The target is a CarD family transcriptional regulator from Clostridiaceae, possibly a single domain of it.

Target sequence: MFEIGDKIIYPMQGAGVIQGIEEKDFSGEKKKYYIIKMLTNNMQLMIPMDRIIDSNLRLVTNESTLDKILLDLNTTDFSSNDNISSKQRYQSNMDKIKSGSLKENLEVVYDLTCLSKEKSLNSTEKQMLTNARKFLVDEIILVKNLTEDEADNLLDENIN

Starting minibinder: MKPGARVELAILKKGKQLIIVAQDFPRSISEEEAKRLALKGAKKKFGLDDKDVKIEIRFIREQ

Predicted complex (target, then binder):
Amino acid sequence: MFEIGDKIIYPMQGAGVIQGIEEKDFSGEKKKYYIIKMLTNNMQLMIPMDRIIDSNLRLVTNESTLDKILLDLNTTDFSSNDNISSKQRYQSNMDKIKSGSLKENLEVVYDLTCLSKEKSLNSTEKQMLTNARKFLVDEIILVKNLTEDEADNLLDENIN
Amino acid sequence: MKPGARVELAILKKGKQLIIVAQDFPRSISEEEAKRLALKGAKKKFGLDDKDVKIEIRFIREQ
């Protein structure tokens, strides 16, 4: 159950805020919907309340947990593993992003950032990194009430 | 009292409603242009090329 004002993550779609609950009539069906204002664009998402569990919608991570996850990242040792094909790496990272987990999404950003220091990323890898970073920056904005630039700098400070 | 215009897209797969996406536009926008832009944006974000996906479009102009 979500409340108005809740800051949320919609996996693969990004961060937003619950604005309310409205009844809508589409396709001859009247249903109640959560109304969500997305952070990064002028779009609202409306999710049927009877399908909210299937959406994997979650509240943003609390600040203390976010701080711990970022701190633990600094102790993570990513080693390049030549035994994993580019397709296997991509699929593993895509599964992590689809989970909507902050920690798993951060692992994707760390993996691709480290890989970029060894070789040029292909266009698919660059797009995945850009998307994964955007999801993290937007969650940090909501959790810490930062500007986009401040959140971006915070992320960069922790993934070096 | 929202100024402007709005497009609502109901996205359905196999007859089941998945999500509604709404986008606001300046009041001066034509209905045709608003629908085109909203659909383009939704296709990019939700991958609406699947043959099992249907879209119901509604245009609303606020007074």

Every structure and every effect described here comes from computational prediction rather than measurement.

The first step was A22→H + K45→E. On the binder's second strand, A22 made a backbone hydrogen bond with target Q44, while K45, on the helix, lay against target Q13 and bonded to its backbone. The pair ranked level with the start and was dropped. H22 kept the backbone pairing, added a bond to Q44 and touched target M46, and E45 turned to target N41 and M43. These gains may have offset the loss of Q13.

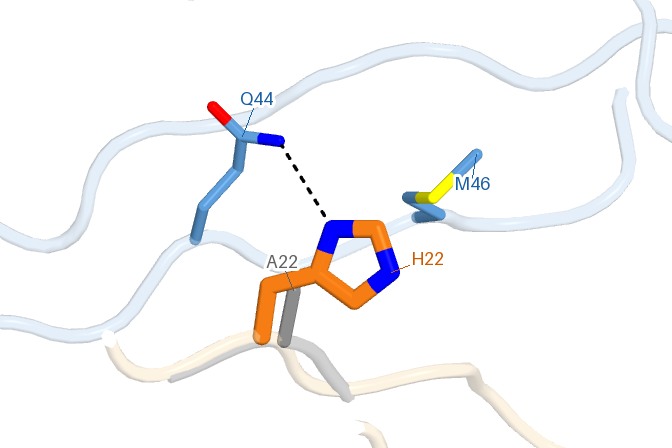
A22→H beside target Q44 and M46, with the old side chain in gray, the new one in orange and target residues in blue. In every panel, a dashed line is a polar contact in that particular model; the description keeps to bonds found in a majority of the models.

E56→P changed a binder loop residue that rested on target F26 and hydrogen-bonded to target S27. It was predicted to weaken binding and was not kept. Proline only grazed both residues, so the likely cost was giving up the polar contact with no packing in return.

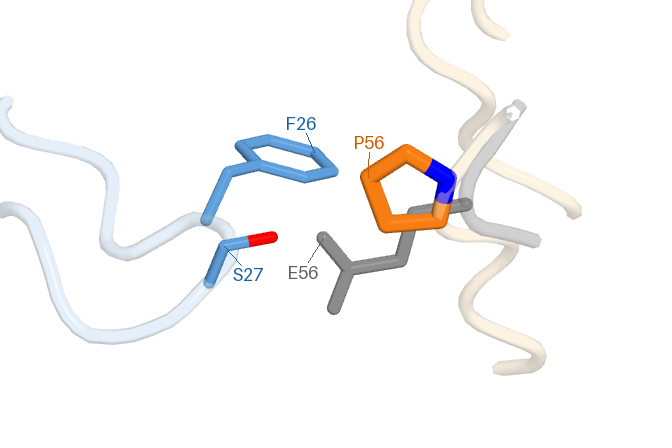
E56→P with target F26 and S27.

Next came I19→L + K45→Q. I19, on the second strand, sat against target Y10, L45 and I47, and K45 still held target Q13. This combination scored above the start and became the working design. L19 packed only on L45, Q45 just brushed target Q13, N41 and M43, and binder E56 came away from F26. These sparser contacts do not explain the gain, and neither replacement can be credited alone.

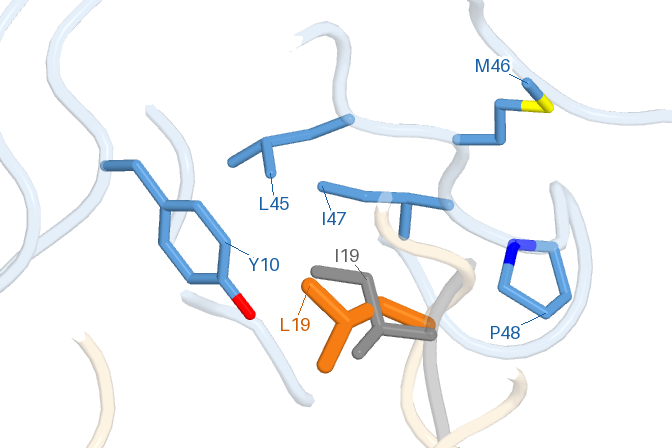
I19→L among target Y10, L45, M46, I47 and P48.

A42→V enlarged a helix residue that was only just within reach of target M43. The replacement was predicted to boost binding and was carried forward. Valine itself hardly touched M43, but binder Q23 now packed on it, while binder Q17 stopped packing on target Y33. The benefit may have been indirect, with the larger side chain settling the helix and strand around the methionine.

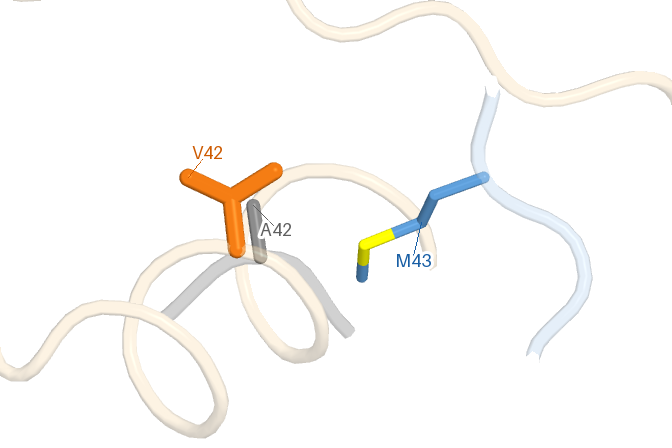
A42→V near target M43.

Q23→K then altered the strand residue that had just come to rest on target M43. It ranked lower, and glutamine stayed. Lysine found no steady partner on the target, although binder Q17 regained its packing on Y33. A charged side chain was probably a poorer cover for the nonpolar methionine than the neutral glutamine.

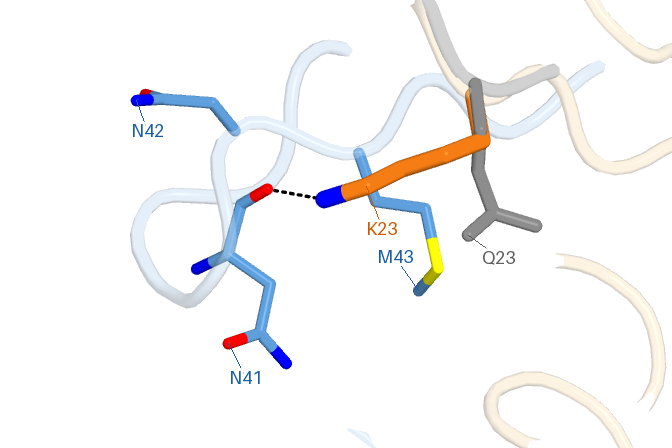
Q23→K with target N41, N42 and M43.

On the binder's first strand, E8 formed a salt bridge with target K24 and leaned on target F26. Replacing it, as E8→Q, left predicted binding essentially unchanged, and the working design stood. Glutamine kept the F26 contact without the ion pair, which suggests that the salt bridge was worth little, as is common where water competes for the charges.

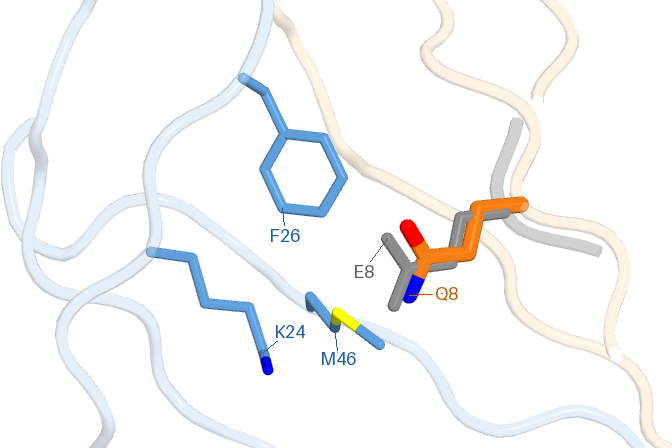
E8→Q with target K24, F26 and M46.

E8→L + A10→I changed the same glutamate together with its strand neighbour A10, which also touched target F26. The result scored about the same as the working design and was set aside. Both new side chains packed on F26, and binder R58 bonded to that residue's backbone, but the salt bridge and hydrogen bonds to target Q44, R51 and S27 disappeared. Extra nonpolar bulk around the ring seemed to bring no net benefit.

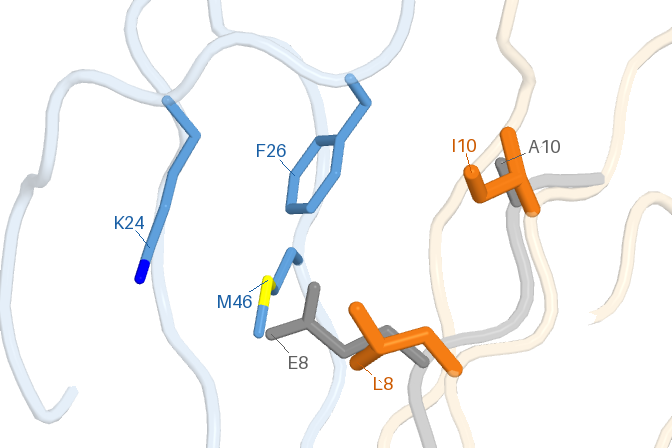
E8→L + A10→I with target K24, F26 and M46.

The next step was A10→V + I20→R. A10 touched target F26, and I20, in the middle of the second strand, packed on target F26, Y33 and M46 while pairing with the M46 backbone. Together they were predicted to diminish binding and were discarded. V10 still met F26. R20 kept the pairing and the Y33 and M46 contacts, but left F26 for target K24 and the backbone of target D25, and the binder's E8 salt bridge broke. A positive charge in a nonpolar cluster beside a lysine is a plausible cause, though it was not tested alone.

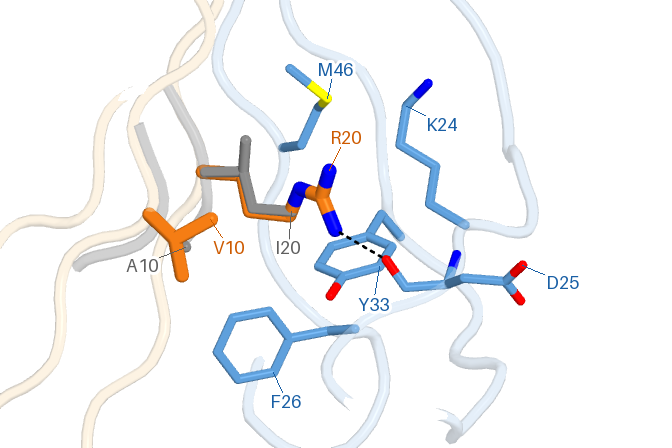
A10→V + I20→R with target K24, D25, F26, Y33 and M46.

A22→K returned to the alanine whose backbone paired with target Q44. This design scored below the working design and was not adopted. Lysine preserved the pairing and reached target M46, while binder R6 lost its bond to Q44. Histidine had touched M46 without evident harm, so the full positive charge may have been the problem, but the contacts do not settle it.

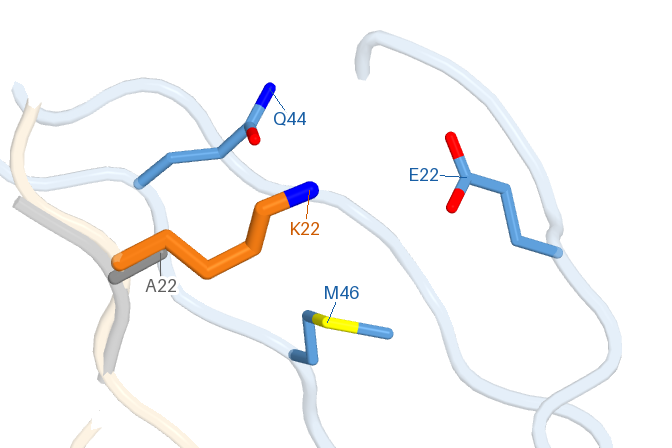
A22→K with target E22, Q44 and M46.

In D24→S + V42→W, the strand aspartate had no steady target contact and the helix valine only skimmed target M43. The pair ranked lower and was dropped. S24 came marginally near target N42, W42 made only glancing contact with target Q13 and M43, and binder Q17 lost its backbone bond to target R51. Tryptophan may have been too large for this spot, although the serine could share the blame.

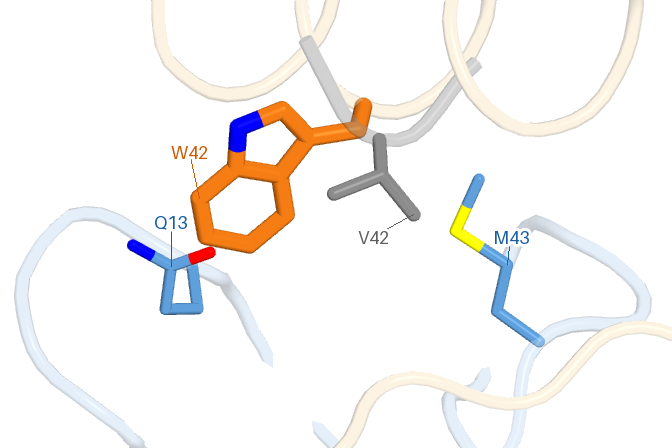
V42→W near target Q13 and M43.

A10→V + E56→H combined a replacement at the alanine on target F26 with one at the loop glutamate, which by now only bonded to target S27. Predicted binding hardly moved, and neither was kept. Both V10 and H56 packed on F26, perhaps making up for the lost S27 bond. Valine's apparent harmlessness here pointed to R20 as the likelier source of the earlier loss.

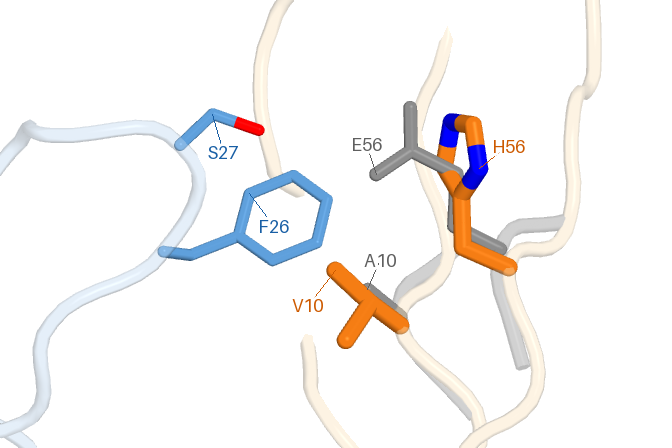
A10→V + E56→H with target F26 and S27.

E8→W + Q23→W replaced the glutamate that met target K24 and F26 and the glutamine that covered target M43. The design ranked far lower and was rejected. W8 lost the salt bridge but packed on F26 and target M46, while W23 stayed on M43 and bonded to target N42. The contacts alone do not account for so large a fall. The salt bridge had already proved dispensable, so crowding by one or both rings is a reasonable guess.

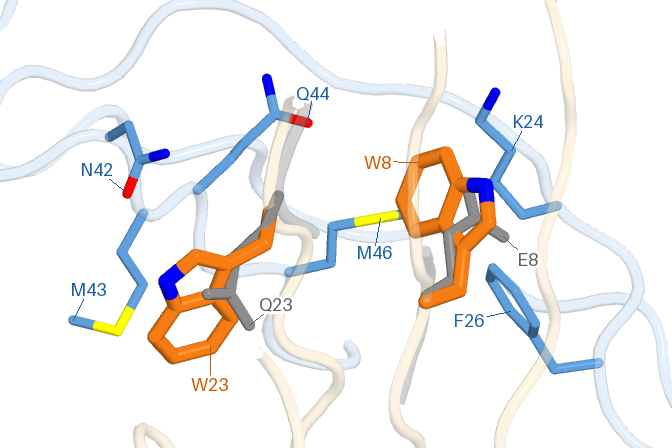
E8→W + Q23→W with target K24, F26, N42, M43, Q44 and M46.

V21→I + E56→A changed a strand valine lying on target M43 and L45, along with the glutamate bonded to target S27. It scored on a par with the working design, which was retained. I21 made the same contacts as valine, A56 touched target F26, and binder L19 and Q17 packed on target I47 and Y33 respectively. The methionine and leucine patch appeared to accept either branched side chain.

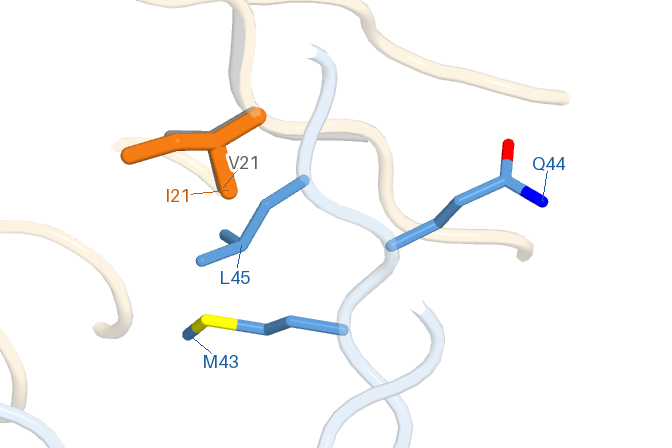
V21→I with target M43, Q44 and L45.

With A22→L, the alanine paired to target Q44 was varied again. No real change in binding was predicted, and alanine remained. Leucine held the backbone bond and packed on Q44 and target M46, but binder R58 lost its hold on target D25 and F26, possibly cancelling the gain. Since leucine was tolerated, size alone was unlikely to explain the result with lysine.

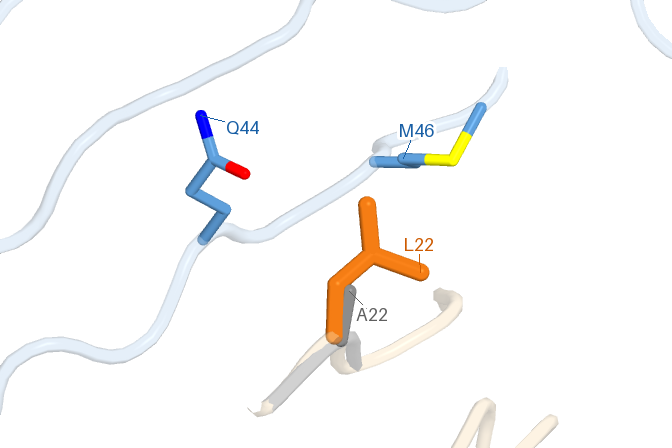
A22→L with target Q44 and M46.

D24→Y placed an aromatic ring where the aspartate had made no lasting contact. It ranked alongside the working design and was not taken up. Tyrosine bonded to target Q44 while binder R6 lost its own bond there, which looked like a simple exchange of partners. The aspartate evidently mattered little, making W42 the more probable culprit in the step that included S24.

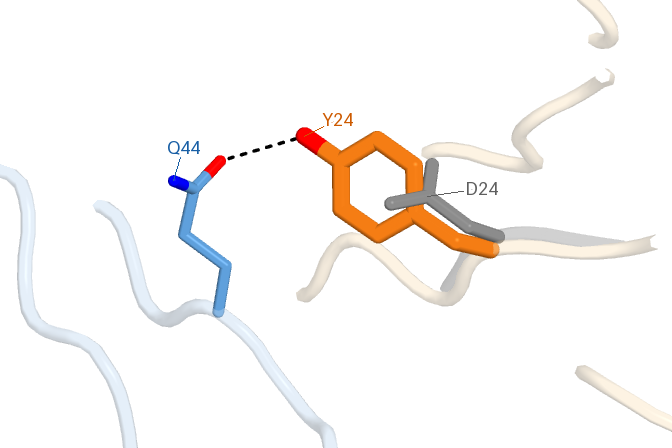
D24→Y with target Q44.

L12→Y + E56→P involved a first-strand leucine with no steady target contact and the loop glutamate bonded to target S27. This step was predicted to strengthen binding, and it became the working design. Y12 lay at the fringe of target F26 and E29, P56 packed on F26, and binder Q17 and L19 gained packing on target Y33 and I47. Proline alone had ranked lower in the starting design, where it barely reached F26. The tyrosine or the intervening replacements may have positioned it better, but the credit cannot be divided.

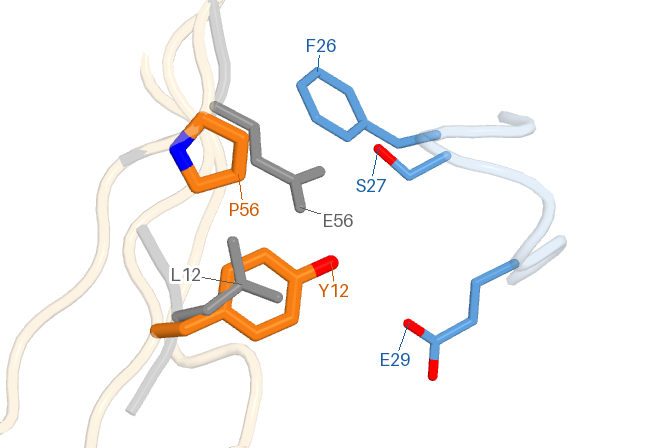
L12→Y + E56→P with target F26, S27 and E29.

E8→F + L19→N replaced the glutamate paired with target K24 and the leucine resting on target L45 and I47. The design scored far below the working design and was discarded. F8 packed on target F26 and M46, and N19 traded its nonpolar contacts for a hydrogen bond to target Y10. Binder R6, A10 and Q17 also lost contacts. An amide probably suited the leucine and isoleucine surface poorly, but this was the second large fall involving an aromatic at binder position 8, so either replacement could have contributed.

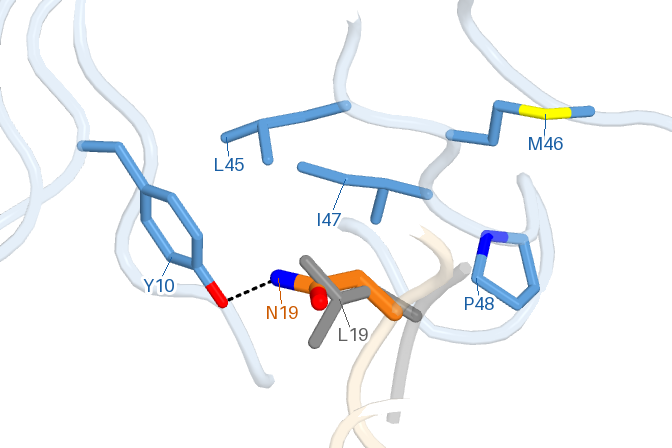
L19→N among target Y10, L45, M46, I47 and P48.

I20→Q altered the isoleucine set against target F26, Y33 and M46. It was predicted to diminish binding, and isoleucine stayed. Glutamine kept the backbone pairing, packed on Y33 and M46 and bonded to Y33, but it lost F26, as did binder P56. Arginine had also let go of that ring, which suggests that this position needs a nonpolar side chain touching all three residues.

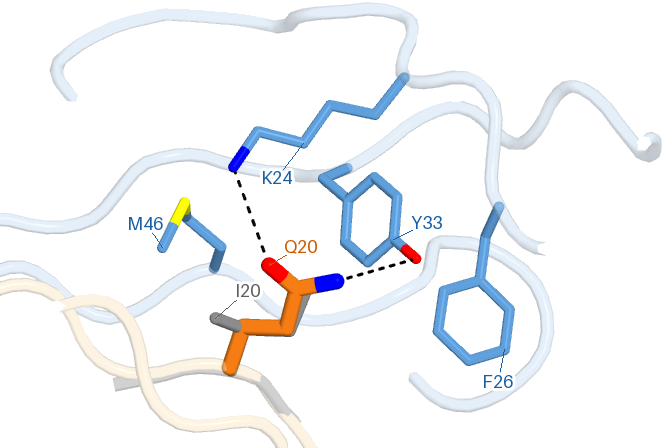
I20→Q with target K24, F26, Y33 and M46.

The best design overall carried L12→Y + I19→L + A42→V + K45→Q + E56→P. It ranked far higher than the start, with a confidently predicted interface in which binder Q45 now hydrogen-bonded to target Q13 and packed on target M43.

Final minibinder: MKPGARVELAIYKKGKQLLIVAQDFPRSISEEEAKRLALKGVKKQFGLDDKDVKIPIRFIREQ

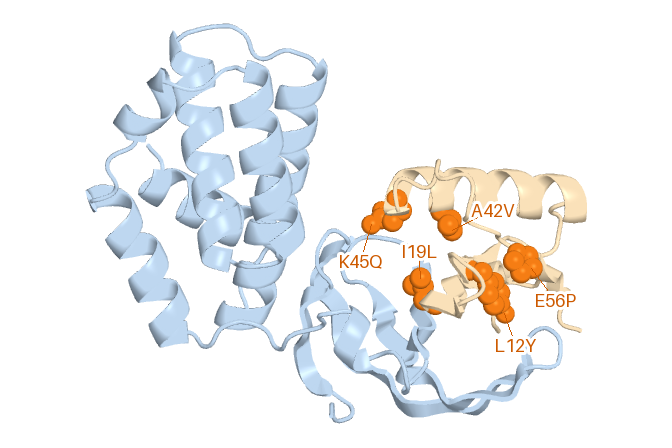
The final complex, with the target in pale blue, the binder in pale orange and side chains that differ from the start as orange spheres.

For this target, the predictions favor a binder strand that pairs through the backbone of positions 20 and 22 with target M46 and Q44, with nonpolar side chains on both faces. On one face, isoleucine at 20 meets target F26, Y33 and M46, supported around F26 by a small or branched residue at 10 and by proline at 56, which was favored only in company with tyrosine at 12. On the other, leucine at 19 and valine or isoleucine at 21 cover target M43, L45 and I47. Glutamine at 23, valine at 42 and glutamine at 45 suit the edge around target M43 and Q13.

The predictions argue against polar or charged side chains at binder position 20 and lysine at 22 or 23. Less certainly, because these came in pairs, they disfavor asparagine at 19 and large aromatics at 8, 23 or 42. The salt bridge to target K24 and the hydrogen bond to target S27 appeared expendable, and added peripheral contacts seldom improved the ranking by themselves.